# Fitting a minibinder to a DUF6985 protein

The surface this binder covers, on a DUF6985 domain-containing protein from Gemmatimonadaceae, takes in a partly hydrophobic helix face, nearby strands and glutamate-rich loops.

Target sequence: MGLFGPDPYTDAHFGVFTRRRGVWIARTALPGLGTVELCVAGDRKAPNQPSLALAHEAALQYRALREEIGRLLFEHLEPYADAVREGELEADAFNPAALRGPDDVWSHVEVLAVHVDTARQSFPIEVQVQVAWDEEHTLGLRIRDGRLVELCGSVLPPSA

Starting binder, 64 residues: MREPTDAEVEALHDRNLRIAREEGIYPQKLRFRDDEGFQAFLRRQIRFYWRQGQEFNPHNFEPR

All structures and binding changes here come from computed predictions, not measurements. Each variant is made from, and compared with, the template, meaning the best design so far. Replacements are always in the binder.

## Variant 1

Problem: Loop residue Phe32 rests on target Glu88 and Leu89, while Leu30 and the second helix's Ala40 only graze the target. What does Leu30Tyr + Phe32Ile + Ala40Gly do?

Solution: Predicted affinity falls sharply, and no reliable binding arrangement emerges. Reshaped loop side chains may fit poorly, or glycine may loosen the helix.

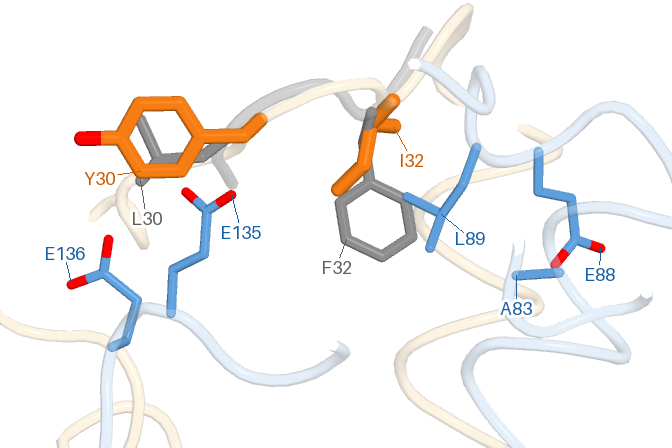
Leu30Tyr and Phe32Ile near target Glu88, Leu89 and Glu136, with old side chains gray, new ones orange and target residues blue. In every panel, a dashed line is a polar contact in that particular model; some don't hold up in repeat predictions, and the text doesn't count them.

## Variant 2

Problem: Terminal Arg64 hydrogen-bonds to the target backbone from Glu135 to His137, and helical Gln45 brushes Pro79 and Tyr80. How does Gln45Ala + Arg64Ile fare?

Solution: It underperforms badly in silico. Ile64 keeps only packing against target Glu136, so the lost hydrogen bonds are a plausible cause.

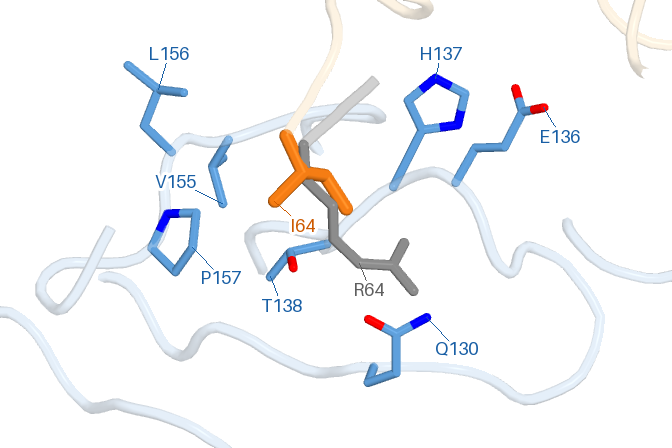
Arg64Ile beside target Glu136, His137 and Thr138.

## Variant 3

Problem: On the second helix, Phe41 covers target Pro79 and Tyr80, and Phe48 nestles among Leu72, Glu75, His76 and Leu151. What follows from Phe41Val + Phe48Leu?

Solution: Predicted affinity is much lower. Val41 reaches only Tyr80, Leu48 meets Pro79 instead, and the binder shifts, losing Arg31's backbone bonds to target Glu90. The smaller side chains probably cannot fill the space the rings occupy.

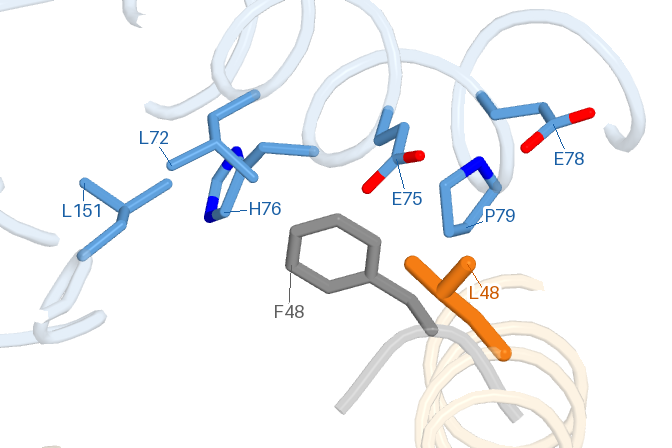
Phe48Leu among target Leu72, His76, Pro79 and Leu151.

## Variant 4

Problem: Helical Tyr49 skims target His76, Leu151 and Gly153. In the binder's tail, His59 has no steady partner and Asn60 lightly meets target His137, Gly153 and Ser154. What about Tyr49Trp + His59Phe + Asn60Phe?

Solution: Predicted affinity rises, and this becomes the template. Trp49 lies against Leu151 and Gly153, and binder Gln45 gains a hydrogen bond to target Tyr80. The new phenylalanines make little contact, so the broader indole ring is the likeliest contributor, though it is not tested alone.

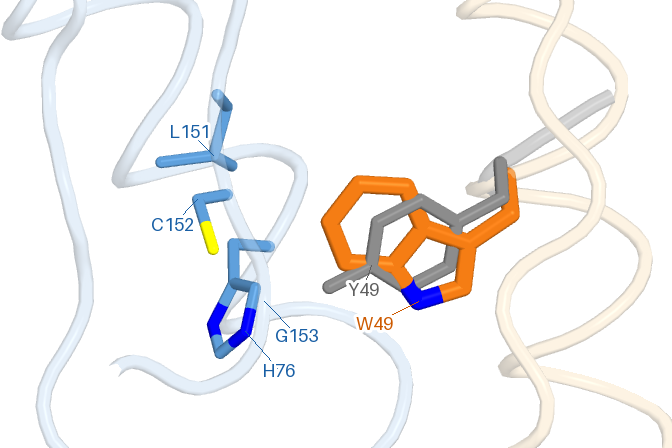
Tyr49Trp beside target His76, Leu151 and Gly153.

## Variant 5

Problem: In the loop, Leu30 grazes target Leu89 and Glu136, and Arg33 bonds to the backbone of Gly87 and Glu88. Phe48 occupies its site by target Leu72. Does Leu30Ile + Arg33Met + Phe48Leu help or hurt?

Solution: It is expected to hurt severely, and the binder cannot be placed with confidence. Shrinking Phe48 is again a suspect, as is losing arginine's hydrogen-bonding side chain.

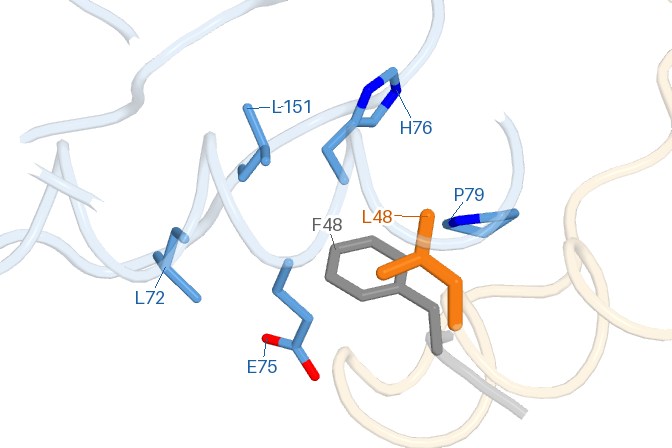
Phe48Leu with target Leu72, Glu75, His76 and Leu151.

## Variant 6

Problem: Ala20, in the first helix, has no lasting target contact, and tail residue Phe60 just reaches target Ser154. What comes of Ala20Ile + Phe60Asn?

Solution: The predicted effect is positive, and both replacements are carried forward. Ile20 stays off the target and the restored Asn60 only brushes it, so their contacts do not explain the gain. It may be indirect: binder Gln28 and Lys29 now make backbone hydrogen bonds to target Glu136.

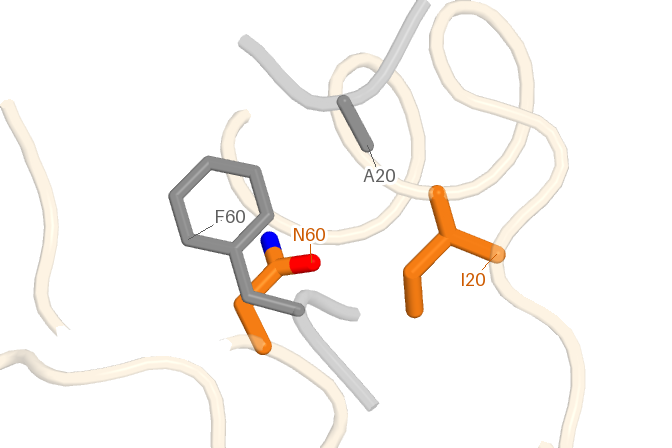
Phe60Asn and Ala20Ile, with no target residue near enough to draw.

## Variant 7

Problem: Loop residue Leu30 now sits against target Tyr80 and Leu89. Arg31 forms a salt bridge with target Glu90, as helical Arg44 does with Glu88. How does Leu30Pro + Arg31Gln + Arg44Asn compare?

Solution: Predicted affinity falls steeply. Pro30 loses contact, while Gln31 and Asn44 merely lean on Leu89 and Pro79, respectively. Neutral amides cannot offset the acidic loop's charge, and proline may distort the binder's backbone.

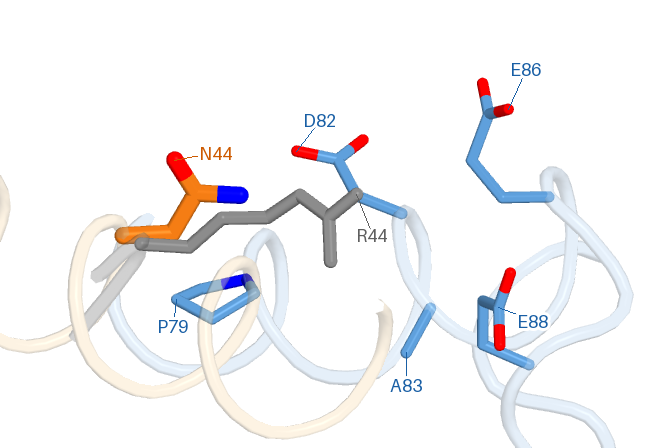
Arg44Asn near target Pro79, Asp82 and Glu88.

## Variant 8

Problem: Besides pairing with target Glu88, Arg44 lies along Pro79 and Asp82. Pro58, in the tail, has no stable contact. What does Arg44Trp + Pro58Phe bring?

Solution: The predicted effect is strongly negative. Trp44 spreads over target Pro79, Asp82, Ala83 and Glu86, and Phe58 skims His137. The salt bridge is gone and binder Asp34 approaches the like-charged Glu88, suggesting that extra packing cannot replace charge pairing here.

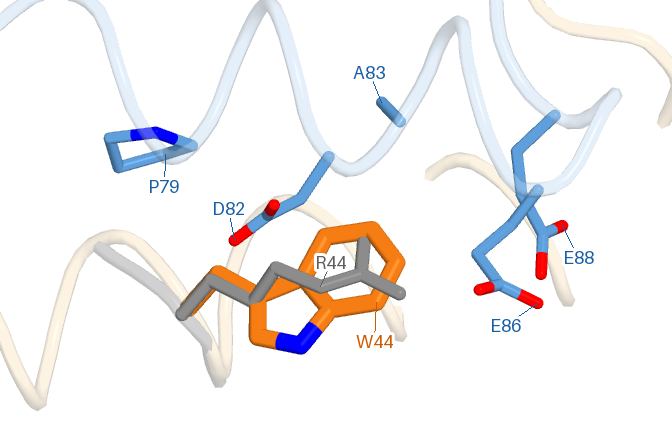
Arg44Trp near target Pro79, Asp82, Glu86 and Glu88.

## Variant 9

Problem: Phe32 in the loop contacts target Leu89, and Phe59 in the tail grazes His137. What happens with Phe32Glu + Phe59Gly?

Solution: This variant underperforms by a wide margin in silico. Neither new residue holds a target contact. Glutamate probably suits neither the hydrophobic leucine nor its acidic neighbors, and glycine may slacken the tail.

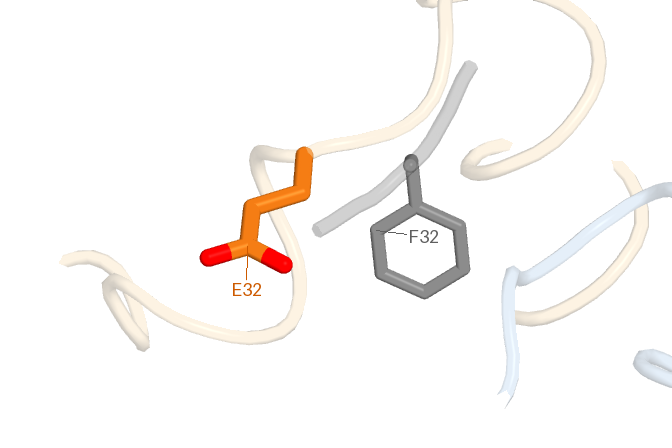
Phe32Glu, with the old binder laid onto the new pose and no target residue close enough to draw.

## Variant 10

Problem: Helical Ala40 lightly touches target Glu88, and tail residue Glu62 has no steady partner. Does Ala40Gln + Glu62Arg matter?

Solution: Predicted affinity is about unchanged, and the template stays. Gln40 still only brushes Glu88 and Arg62 finds no lasting contact, which may be why even a charge reversal is tolerated.

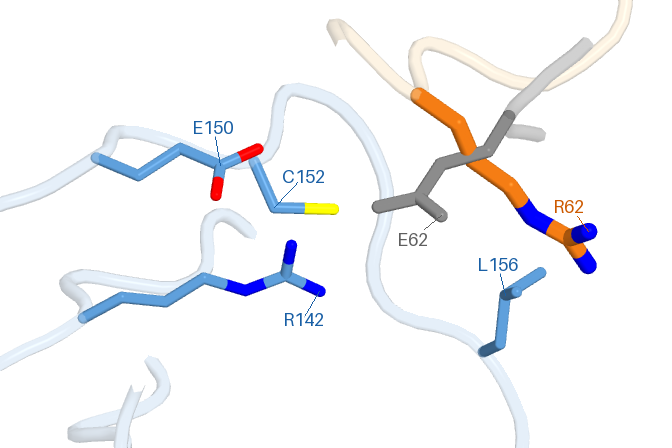
Glu62Arg with target Arg142, Glu150, Cys152 and Leu156.

## Variant 11

Problem: In the loop, Gln28 makes a backbone hydrogen bond to target Glu136, and Arg31 holds Glu90 through both backbone and charge. What is the effect of Gln28Ser + Arg31Glu?

Solution: Predicted affinity is lower. Both positions are left with glancing contacts. Glu31 is probably repelled by target Glu88 and Glu90, though Ser28 may share the blame.

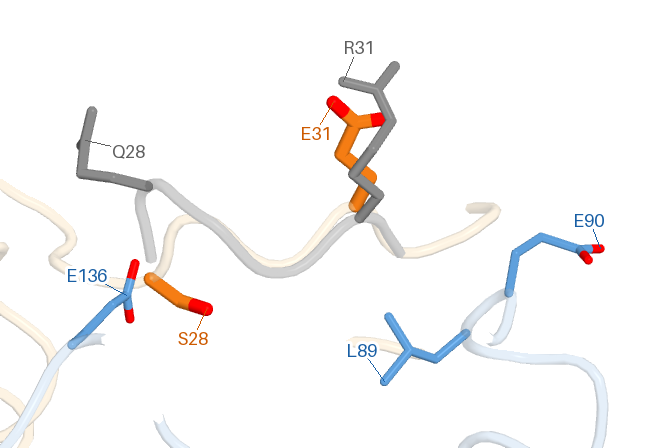
Arg31Glu and Gln28Ser near target Leu89, Glu90 and Glu136.

## Variant 12

Problem: Loop residue Lys29 lies against target Glu136 and bonds to it through the backbone, while Phe48 spans Leu72 and Leu151. How does Lys29Asp + Phe48Leu do?

Solution: The pair is expected to hurt greatly, and no dependable complex is modelled. Aspartate would put negative charge beside Glu136, and leucine again removes the ring at position 48. Either could be responsible.

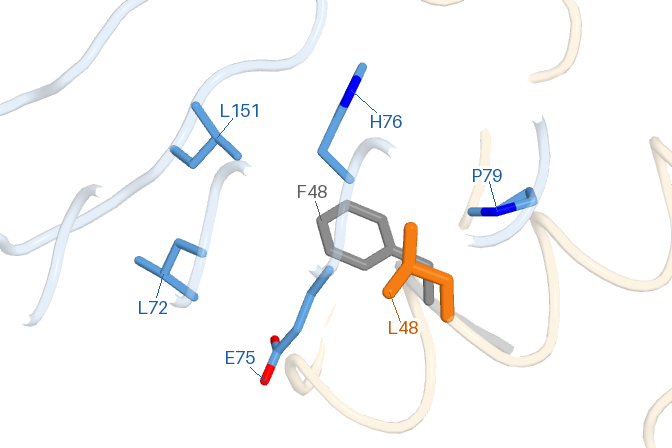
Phe48Leu beside target Leu72, His76 and Leu151.

## Variant 13

Problem: Phe48 touches target Glu75 and His76 as well as the leucines, and Asn60 skims His137 and Ser154. Where does Phe48Asp + Asn60Ser lead?

Solution: Predicted affinity is far lower, and the binder's placement becomes uncertain. A short carboxylate seems ill suited to burial between leucines and next to a glutamate.

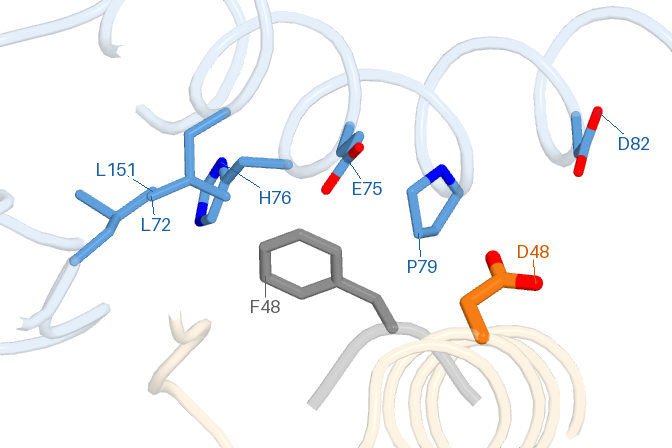
Phe48Asp among target Leu72, Glu75, His76 and Leu151.

## Variant 14

Problem: Leu30 meets target Tyr80 and Leu89, Arg31 pairs with Glu90, and Phe48 bridges the target's helix and Leu151. What about Leu30Met + Arg31Tyr + Phe48Trp?

Solution: The predicted effect is large and negative. The binder shifts, Met30 loses contact, and Tyr31 keeps only the backbone bond. Trp48 engages target Glu75, His76 and Pro79 but leaves both leucines, so it may be too bulky for the original site.

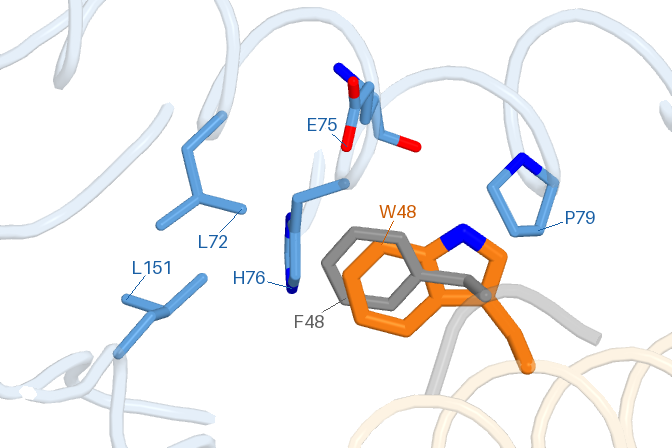
Phe48Trp with target Leu72, Glu75, His76, Pro79 and Leu151.

## Variant 15

Problem: Helical Phe41 rests on target Pro79 and Tyr80, and tail residue Phe59 brushes His137. What does Phe41Tyr + Phe59Arg do?

Solution: It outperforms the template in silico and takes its place. Tyr41 preserves the ring packing and adds a hydrogen bond to Tyr80, while Arg59 has no steady contact. The added hydroxyl is a plausible reason, although arginine's charge could also suit this acidic target.

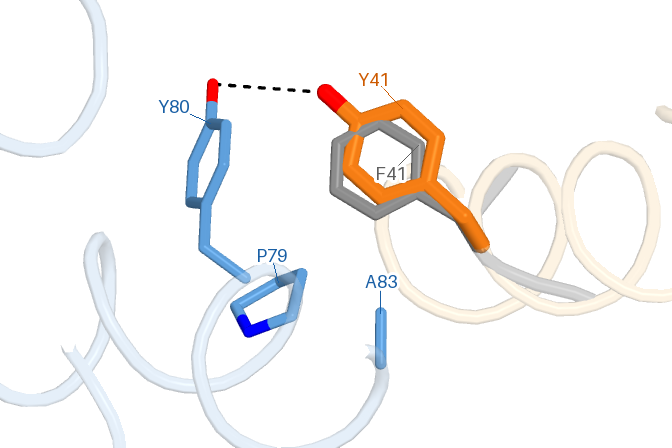
Phe41Tyr beside target Pro79, Tyr80 and Ala83.

## Variant 16

Problem: In the tail, Asn60 grazes target Ser154, and Arg64 hydrogen-bonds to Gln130 and the backbone of Glu136. How does Asn60Ser + Arg64Lys fare?

Solution: Predicted affinity holds roughly level, and neither replacement is kept. Ser60 hydrogen-bonds to target His137, Lys64 moves onto Leu156 and Pro157, and binder Phe61 loses its bond to His137. The gains and losses appear to cancel.

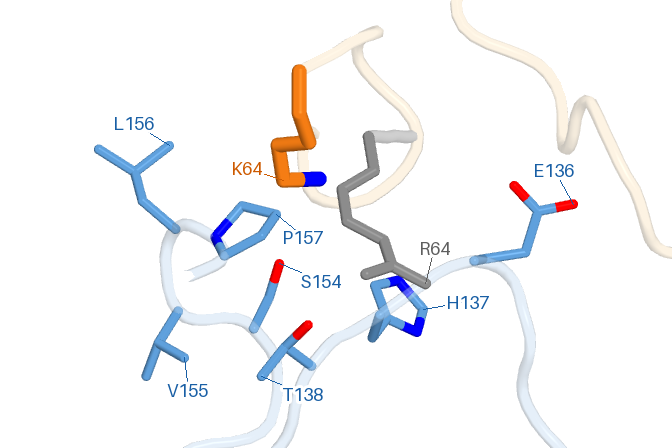
Arg64Lys near target Glu136, His137, Leu156 and Pro157.

## What does this target want from a binder?

The best design is variant 15, which carries Ala20Ile + Phe41Tyr + Tyr49Trp + His59Arg relative to the start and has far higher predicted affinity.

Final sequence: MREPTDAEVEALHDRNLRIIREEGIYPQKLRFRDDEGFQAYLRRQIRFWWRQGQEFNPRNFEPR

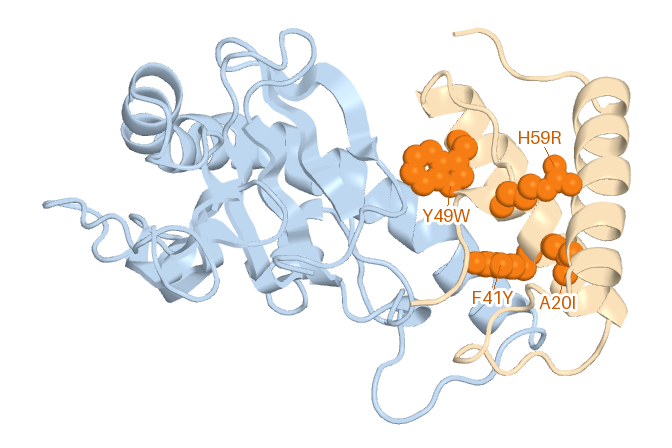
The final complex, with the target pale blue, the binder pale orange and side chains that differ from the start as orange spheres.

The predictions favor an aromatic face on the binder's second helix: Phe48 between target Leu72 and Leu151, Trp49 over Leu151 and Gly153, and Tyr41 against Pro79 and Tyr80. Along the target's acidic loop, they favor positive charge at binder positions 31 and 44, hydrophobic Leu30 and Phe32 against target Leu89, and intact backbone pairing. The tail tolerates more change, but appears to prefer polar residues that keep hydrogen bonds around target Glu136 and His137.

Variants fare worse in silico when they replace Phe48 with leucine, aspartate or tryptophan, shrink position 41, remove the salt bridges, or put acids at positions 29, 31 or 32. Since every variant combines replacements, these preferences for single positions remain inferences.